# Fitting a nanobody to an antirestriction protein

How does a binder cover a surface that is oily in some places and charged in others? The target, an antirestriction protein from Pseudomonadota, presents aromatic and aliphatic side chains alongside arginines and acids. Burying the nonpolar groups is favorable, but any polar group stripped of water needs a new partner.

Target sequence: MTQATLTEARLVPDNERLAFLPKHFGPRLMLRGEISIYGWLDRLAKDYRGGYWHYYEIPNGFYMAPADYETLHIVWPMNWCDRTMSADAVGIVATLYVLCELCSQYRSDDLAEKYHALRDFAREHAEANAIFAAID

Starting nanobody: QVQLVESGGGLVRTGGSLRLSCAASGSIGAIHPRKWYRQAPGLQREWIATIKRSGRTKYASSVEGRFTGSRENEETVYLYLNNLEPEDTAVYYCEVFSIIDMRSYWGQGTQVTVSS

Every structure and every effect on binding here is a computational prediction, not a measurement. Residues are numbered sequentially along each chain, without an antibody numbering scheme. Each trial edits the best design so far, called the reference, and is compared with it.

## Beside the target's tryptophan loop

Trial 1. In the starting design, His32 of the binder's CDR1 rests against target Trp76. What happens when H32L replaces its ring with an aliphatic side chain?

Result: Computed binding goes down. The variant has no reliably predicted pose, so its contacts cannot explain the loss. Leucine is more hydrophobic, but it lacks histidine's flat face and hydrogen-bonding nitrogens, either of which may matter here. The starting design remains the reference.

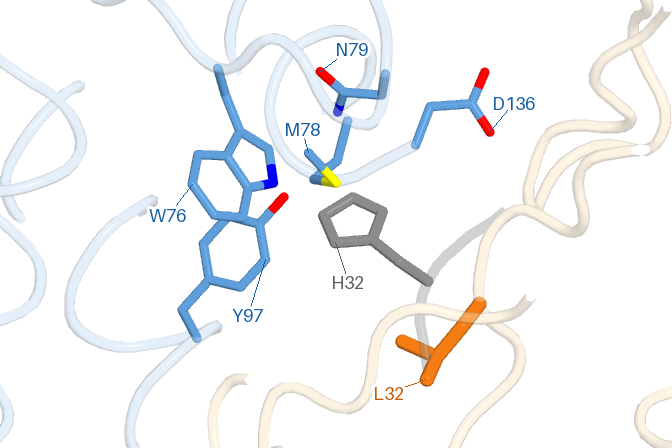
H32L is shown near target Trp76, Asn79 and Tyr97, with the old side chain gray, the new one orange and target residues blue. Each close-up shows one of several predicted models, with close polar atoms joined by dashes; the text goes by what most predictions agree on, which may be fewer bonds.

Trial 2. Binder Lys35 in CDR1 lies against target Trp80, and binder Arg56 in CDR2 grazes target Asp136. What comes of combining K35G with R56N?

Result: Computed binding goes up, and both edits enter the reference. Gly35 makes no lasting contact with the target, while Asn56 grazes Asp136 much as arginine does, so the contacts do not explain the gain. Removing two long, positive side chains might ease crowding or charge repulsion, but neither edit can be credited alone.

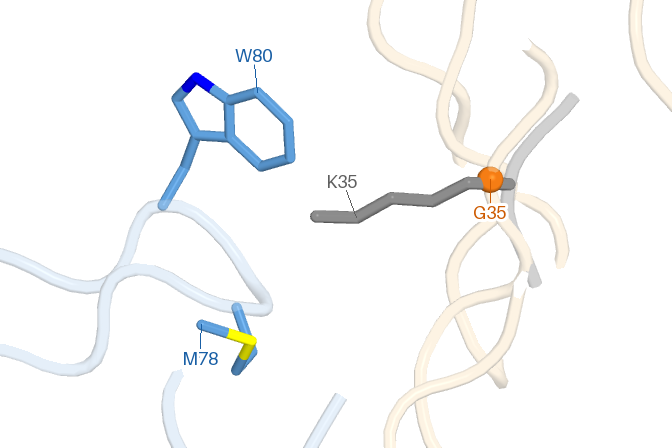
K35G is shown with target Met78 and Trp80.

## The base of CDR3

Trial 3. Binder Thr50 in CDR2 touches target Trp80, and binder Phe97 in CDR3 sits against target Trp76 and Met78. How does the design fare with T50V and F97I?

Result: The pair is expected to hurt binding badly. Val50 still meets Trp80, whereas Ile97 keeps Met78 but loses Trp76. Binder Met102 picks up Trp76, and binder Arg53 loses a hydrogen bond to target Tyr115. A branched side chain may be a poor substitute for a broad ring, though the missing threonine hydroxyl could also contribute. Neither edit is kept.

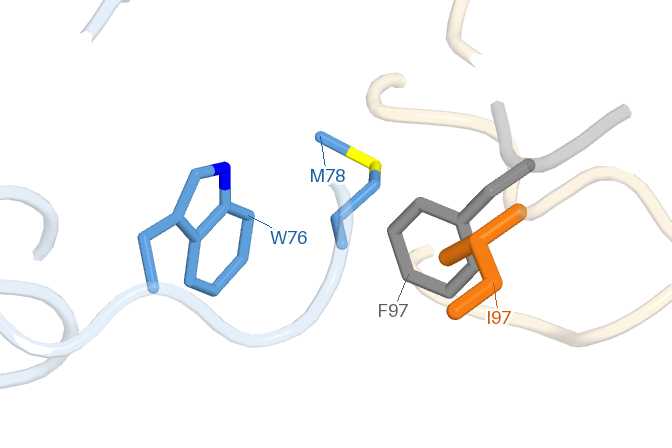
F97I is shown with target Trp76 and Met78.

Trial 4. The backbone of binder Gly29 in CDR1 hydrogen-bonds to target Ser104. What if G29A adds a methyl group there while F97Q puts an amide in CDR3?

Result: Computed binding falls sharply, and the reference stands. Ala29 touches target Glu101 in place of the bond to Ser104. Gln97, like isoleucine, holds target Met78 and gives up Trp76. That shared loss suggests the phenyl ring is useful in this pose, although neither trial isolates it.

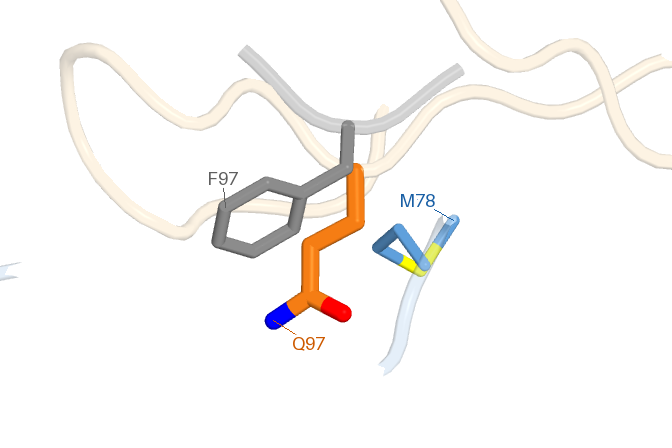
F97Q is shown beside target Met78, with the old binder laid onto the new pose.

## CDR2 and its neighbors

Trial 5. Binder Lys52 hydrogen-bonds to the backbone of target Asn79 and lies against Asp136, which binder Ser54 engages through both backbone and side chain. What do K52G and S54G do together?

Result: Computed binding drops steeply, so both edits are discarded. No dependable pose emerges. The glycines remove a positive charge and a hydroxyl beside the target's acidic last residue, and they may also loosen CDR2 enough to misalign its backbone.

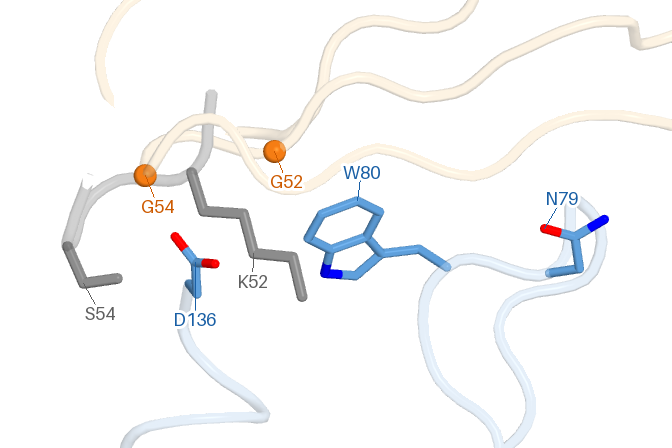
K52G and S54G are shown with target Asn79, Trp80 and Asp136.

Trial 6. Binder Pro33 in CDR1 leans on target Asn79. What follows when P33G accompanies S54G?

Result: These edits are also expected to hurt greatly, and neither is kept. The variant cannot be placed on the target with confidence. Proline restricts the backbone and glycine frees it, so both loops may become costlier to order. S54G is common to this trial and the previous one, but its own share is unknown.

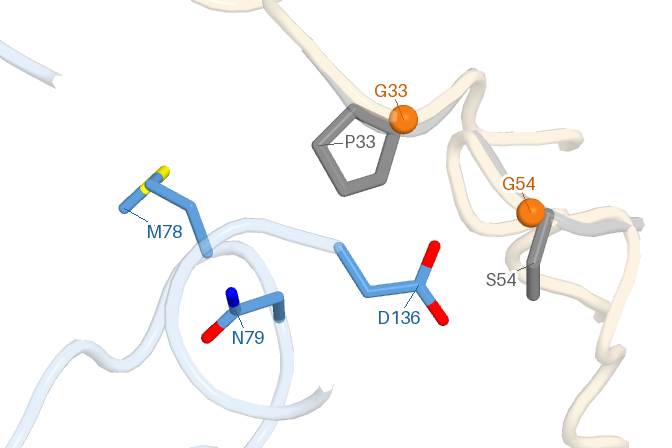
S54G and P33G are shown near target Met78, Asn79 and Asp136, with the variant laid onto the earlier design's pose.

Trial 7. What does T50I do alone, exchanging the binder's small polar threonine for a larger hydrocarbon next to target Trp80?

Result: Computed binding goes down by a wide margin. Ile50 leaves Trp80 and only brushes target Met78 and Asn79. The binder shifts, gaining CDR1 contacts while its Phe97 loses target Met78 and its Ile99 loses target Cys100 and Glu101. The position may have little spare room, or may need the hydroxyl that valine also lacks. Thr50 stays.

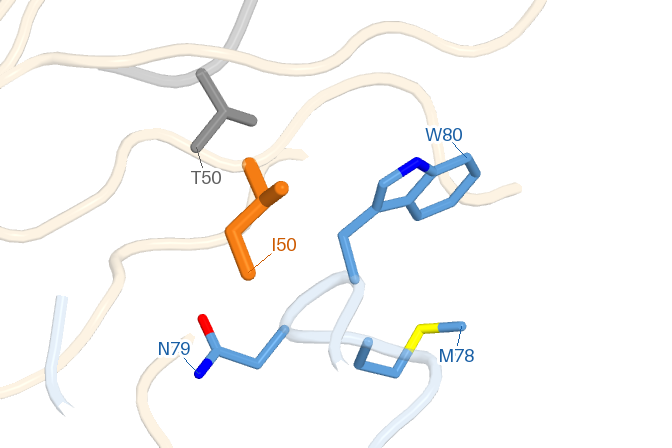
T50I is shown with target Met78, Asn79 and Trp80.

## The tip of CDR3

Trial 8. Binder Ile99 touches Trp40, Cys100 and Glu101 on the target's helices. How does the interface respond to the bulkier, aromatic I99F?

Result: Computed binding rises strongly, and I99F joins the reference. Phe99 nestles among target Trp40, Leu44, Trp76 and Tyr97, while its backbone hydrogen-bonds to target Ser36 and Glu101. The ring plausibly fills this largely aromatic hollow better than isoleucine can.

The pose moves too. Binder Ile31 gains target Leu96, Tyr97 and Cys100, while binder Thr50 leaves Trp80 and binder Arg53 loses hydrogen bonds to target Tyr115 and Asp136. Some of the benefit may therefore arise in a loop that is not edited at all.

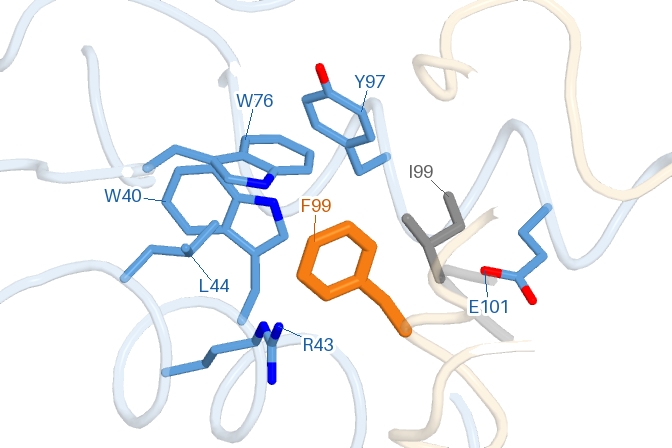
I99F is shown among target Trp40, Leu44, Trp76 and Tyr97, with the old binder laid onto the new pose.

Trial 9. Next to Phe99, binder Ile100 now lies against target Arg32, Glu101 and Leu102. What is the effect of F99S with I100G?

Result: The combination is expected to hurt severely and is set aside. Ser99 hydrogen-bonds to target Trp40 and still touches Trp76, and the backbones of both new residues bond to target Arg43 and Glu101. However, these positions no longer cover target Leu44, Tyr97 or Leu102. Hydrogen bonds at an interface largely replace bonds to water, so they probably repay little of the lost nonpolar burial.

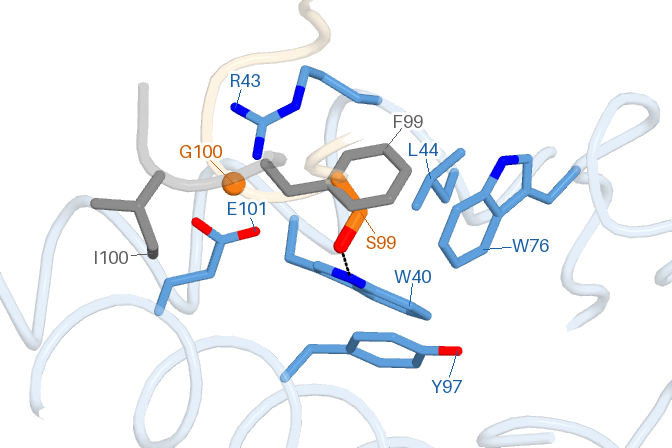
F99S and I100G are shown with target Trp40, Arg43, Trp76 and Glu101, with the old binder laid onto the new pose.

Trial 10. Binder Ile28 in CDR1 only skims target Ser104. What if I28N is paired with F99S, leaving Ile100 in place?

Result: Computed binding again goes far down, and the reference is unchanged. The predicted pose is too uncertain to read contacts from. Loss of the buried ring seems a likelier cause than the peripheral edit, but the two are not separated.

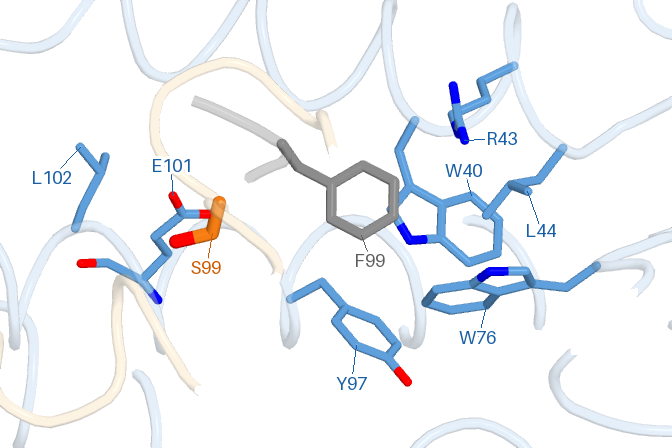
F99S is shown near target Trp40, Leu44, Trp76 and Tyr97, with the variant laid onto the earlier design's pose.

## The loops around target Tyr97

Trial 11. Binder Ile31 in CDR1 fits among target Leu96, Tyr97, Cys100, Tyr115 and Ile135. How much does I31V, which removes a single carbon, change things?

Result: Computed binding suffers a large drop. Of those partners, Val31 retains only Cys100, and binder Asn56 also loses a hydrogen bond to target Asp136. Valine has similar chemistry and branching, so shorter reach is the likely problem. Ile31 stays.

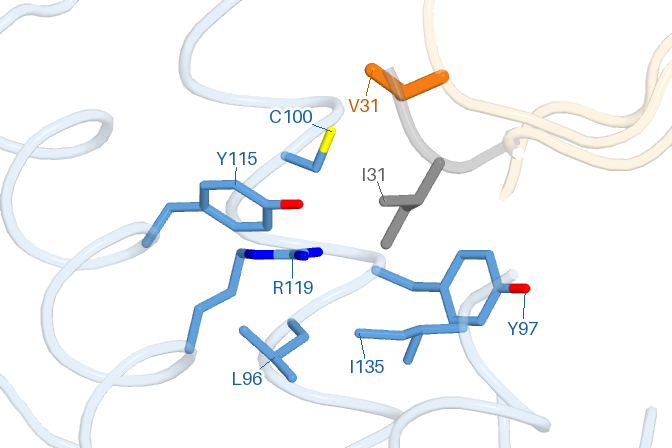
I31V is shown with target Leu96, Tyr97, Cys100, Tyr115 and Ile135.

Trial 12. Binder Arg53 in CDR2 touches target Asp136 and sits near another positive charge, target Arg119. What do R53Y and F99L bring?

Result: The pair is expected to hurt and is not carried forward. Tyr53 removes the like-charge pairing and rests against Arg119 and Asp136. Leu99 keeps target Trp40, Leu44 and Trp76 and the backbone bond to Glu101, but loses Tyr97 and the bond to Ser36. Binder Asp101 also comes near target Glu101, a new like-charge pairing. Leucine may fill the hollow only partly, and the effect of Tyr53 alone remains open.

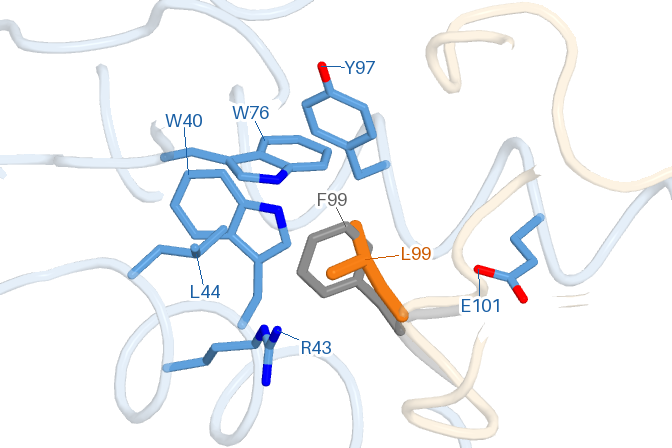
F99L is shown with target Trp40, Leu44, Trp76, Tyr97 and Glu101.

Trial 13. F99H puts a different aromatic ring at the tip of the binder's CDR3. How does it fare alongside I28N?

Result: Computed binding goes down steeply, and both edits are dropped. Asn28 settles against target Ser104, while His99 keeps target Trp76 and Tyr97 but loses Trp40, Leu44 and the backbone hydrogen bonds. The pose shifts, drawing binder Ile31 away from target Leu96, Tyr97 and Cys100. Histidine may be too small and polar here, though I28N could share the blame.

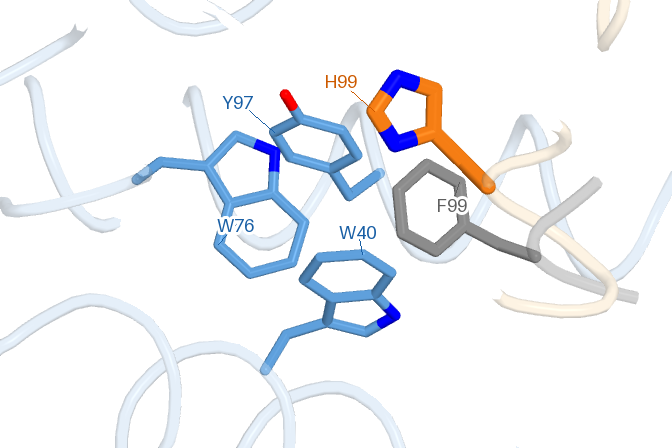
F99H is shown with target Trp40, Trp76 and Tyr97, with the old binder laid onto the new pose.

Trial 14. What happens when I31L keeps the size of the binder's side chain but moves its branch point?

Result: The edit is expected to hurt, though less than I31V. Leu31 reaches target Tyr97, Cys100 and Ile135 but misses Leu96 and Tyr115, and binder Asn56 again loses its bond to target Asp136. Together, the two variants suggest that both length and shape matter. The reference keeps isoleucine.

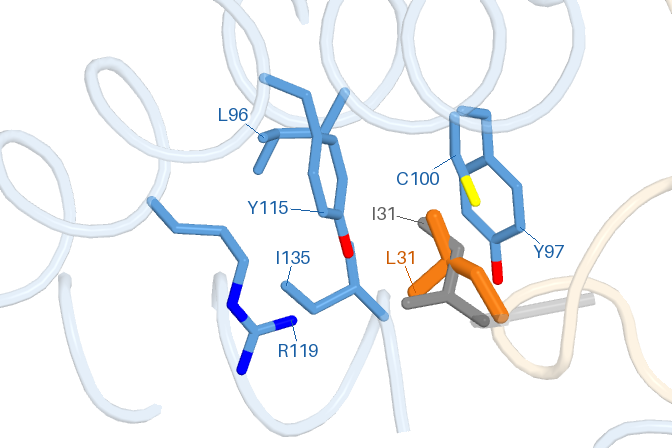
I31L is shown with target Leu96, Tyr97, Cys100, Tyr115 and Ile135.

Trial 15. S54Q lengthens the binder's polar side chain beside target Asp136, and F99G removes the side chain at the CDR3 tip. What is their joint effect?

Result: Computed binding falls a long way, and neither edit is adopted. There is no trustworthy pose to inspect. Glycine would presumably leave the aromatic hollow empty, and glutamine may be too long to reproduce serine's close hydrogen bond.

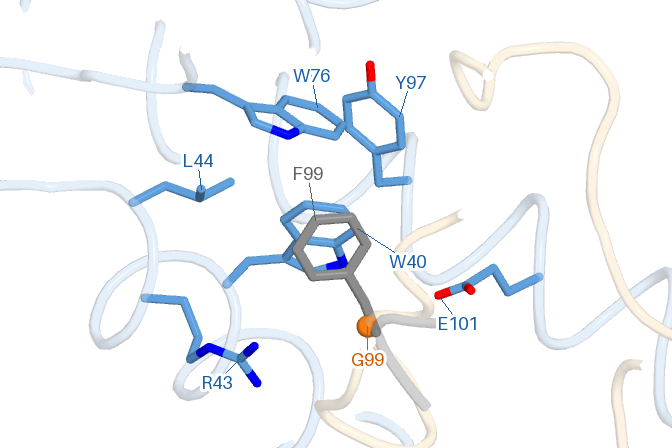
F99G is shown with target Trp40, Leu44, Trp76 and Tyr97.

Trial 16. Binder Pro33 now touches target Trp76 as well as Asn79. What does P33V, a nonpolar swap of similar size, do?

Result: It is expected to hurt a great deal, so proline stays. Val33 loses Trp76 and makes only glancing contact with target Asn79 and Asp136. Nearby, binder Ile31 loses target Leu96, Tyr97 and Tyr115 and picks up Glu101. Proline probably holds CDR1 in the shape that seats Ile31.

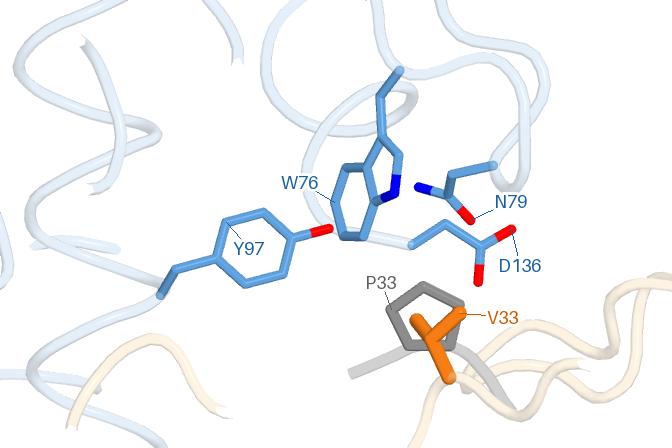
P33V is shown with target Trp76, Asn79, Tyr97 and Asp136.

## The whole interface

The best design overall carries K35G, R56N and I99F. Its computed binding is far above that of the start, and its interface is predicted with confidence.

Final nanobody: QVQLVESGGGLVRTGGSLRLSCAASGSIGAIHPRGWYRQAPGLQREWIATIKRSGNTKYASSVEGRFTGSRENEETVYLYLNNLEPEDTAVYYCEVFSFIDMRSYWGQGTQVTVSS

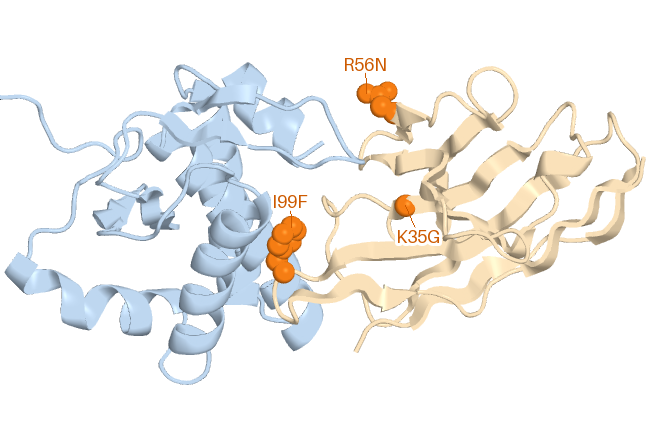
The whole final complex is shown with the target pale blue, the binder pale orange and the side chains that differ from the start as orange spheres.

The predictions favor a binder with closely fitted nonpolar anchors. Binder position 99 prefers a large hydrophobic ring, phenylalanine, among target Trp40, Leu44, Trp76 and Tyr97. Position 31 prefers isoleucine, reaching across target Leu96, Tyr97, Cys100, Tyr115 and Ile135, with a rigid proline at 33 as its likely support. Binder Phe97 and Ile100 also appear worth keeping, though that evidence comes from paired edits.

Around these anchors, the predictions favor polar partners for the target's acids and backbone. Binder His32 bonds to target Glu101, and a small Thr50 bonds to the backbone of target Met78. Binder Lys52, Ser54 and Asn56 gather around target Asp136, with Asn56 and Gly35 supported only as a pair.

The changes to avoid are small or polar residues at 99, shorter or differently branched ones at 31, aliphatic replacements at 32 or 50, and glycines in place of the loop residues that hold target Asn79 and Asp136. In these models, extra hydrogen bonds do not make up for lost hydrophobic fit.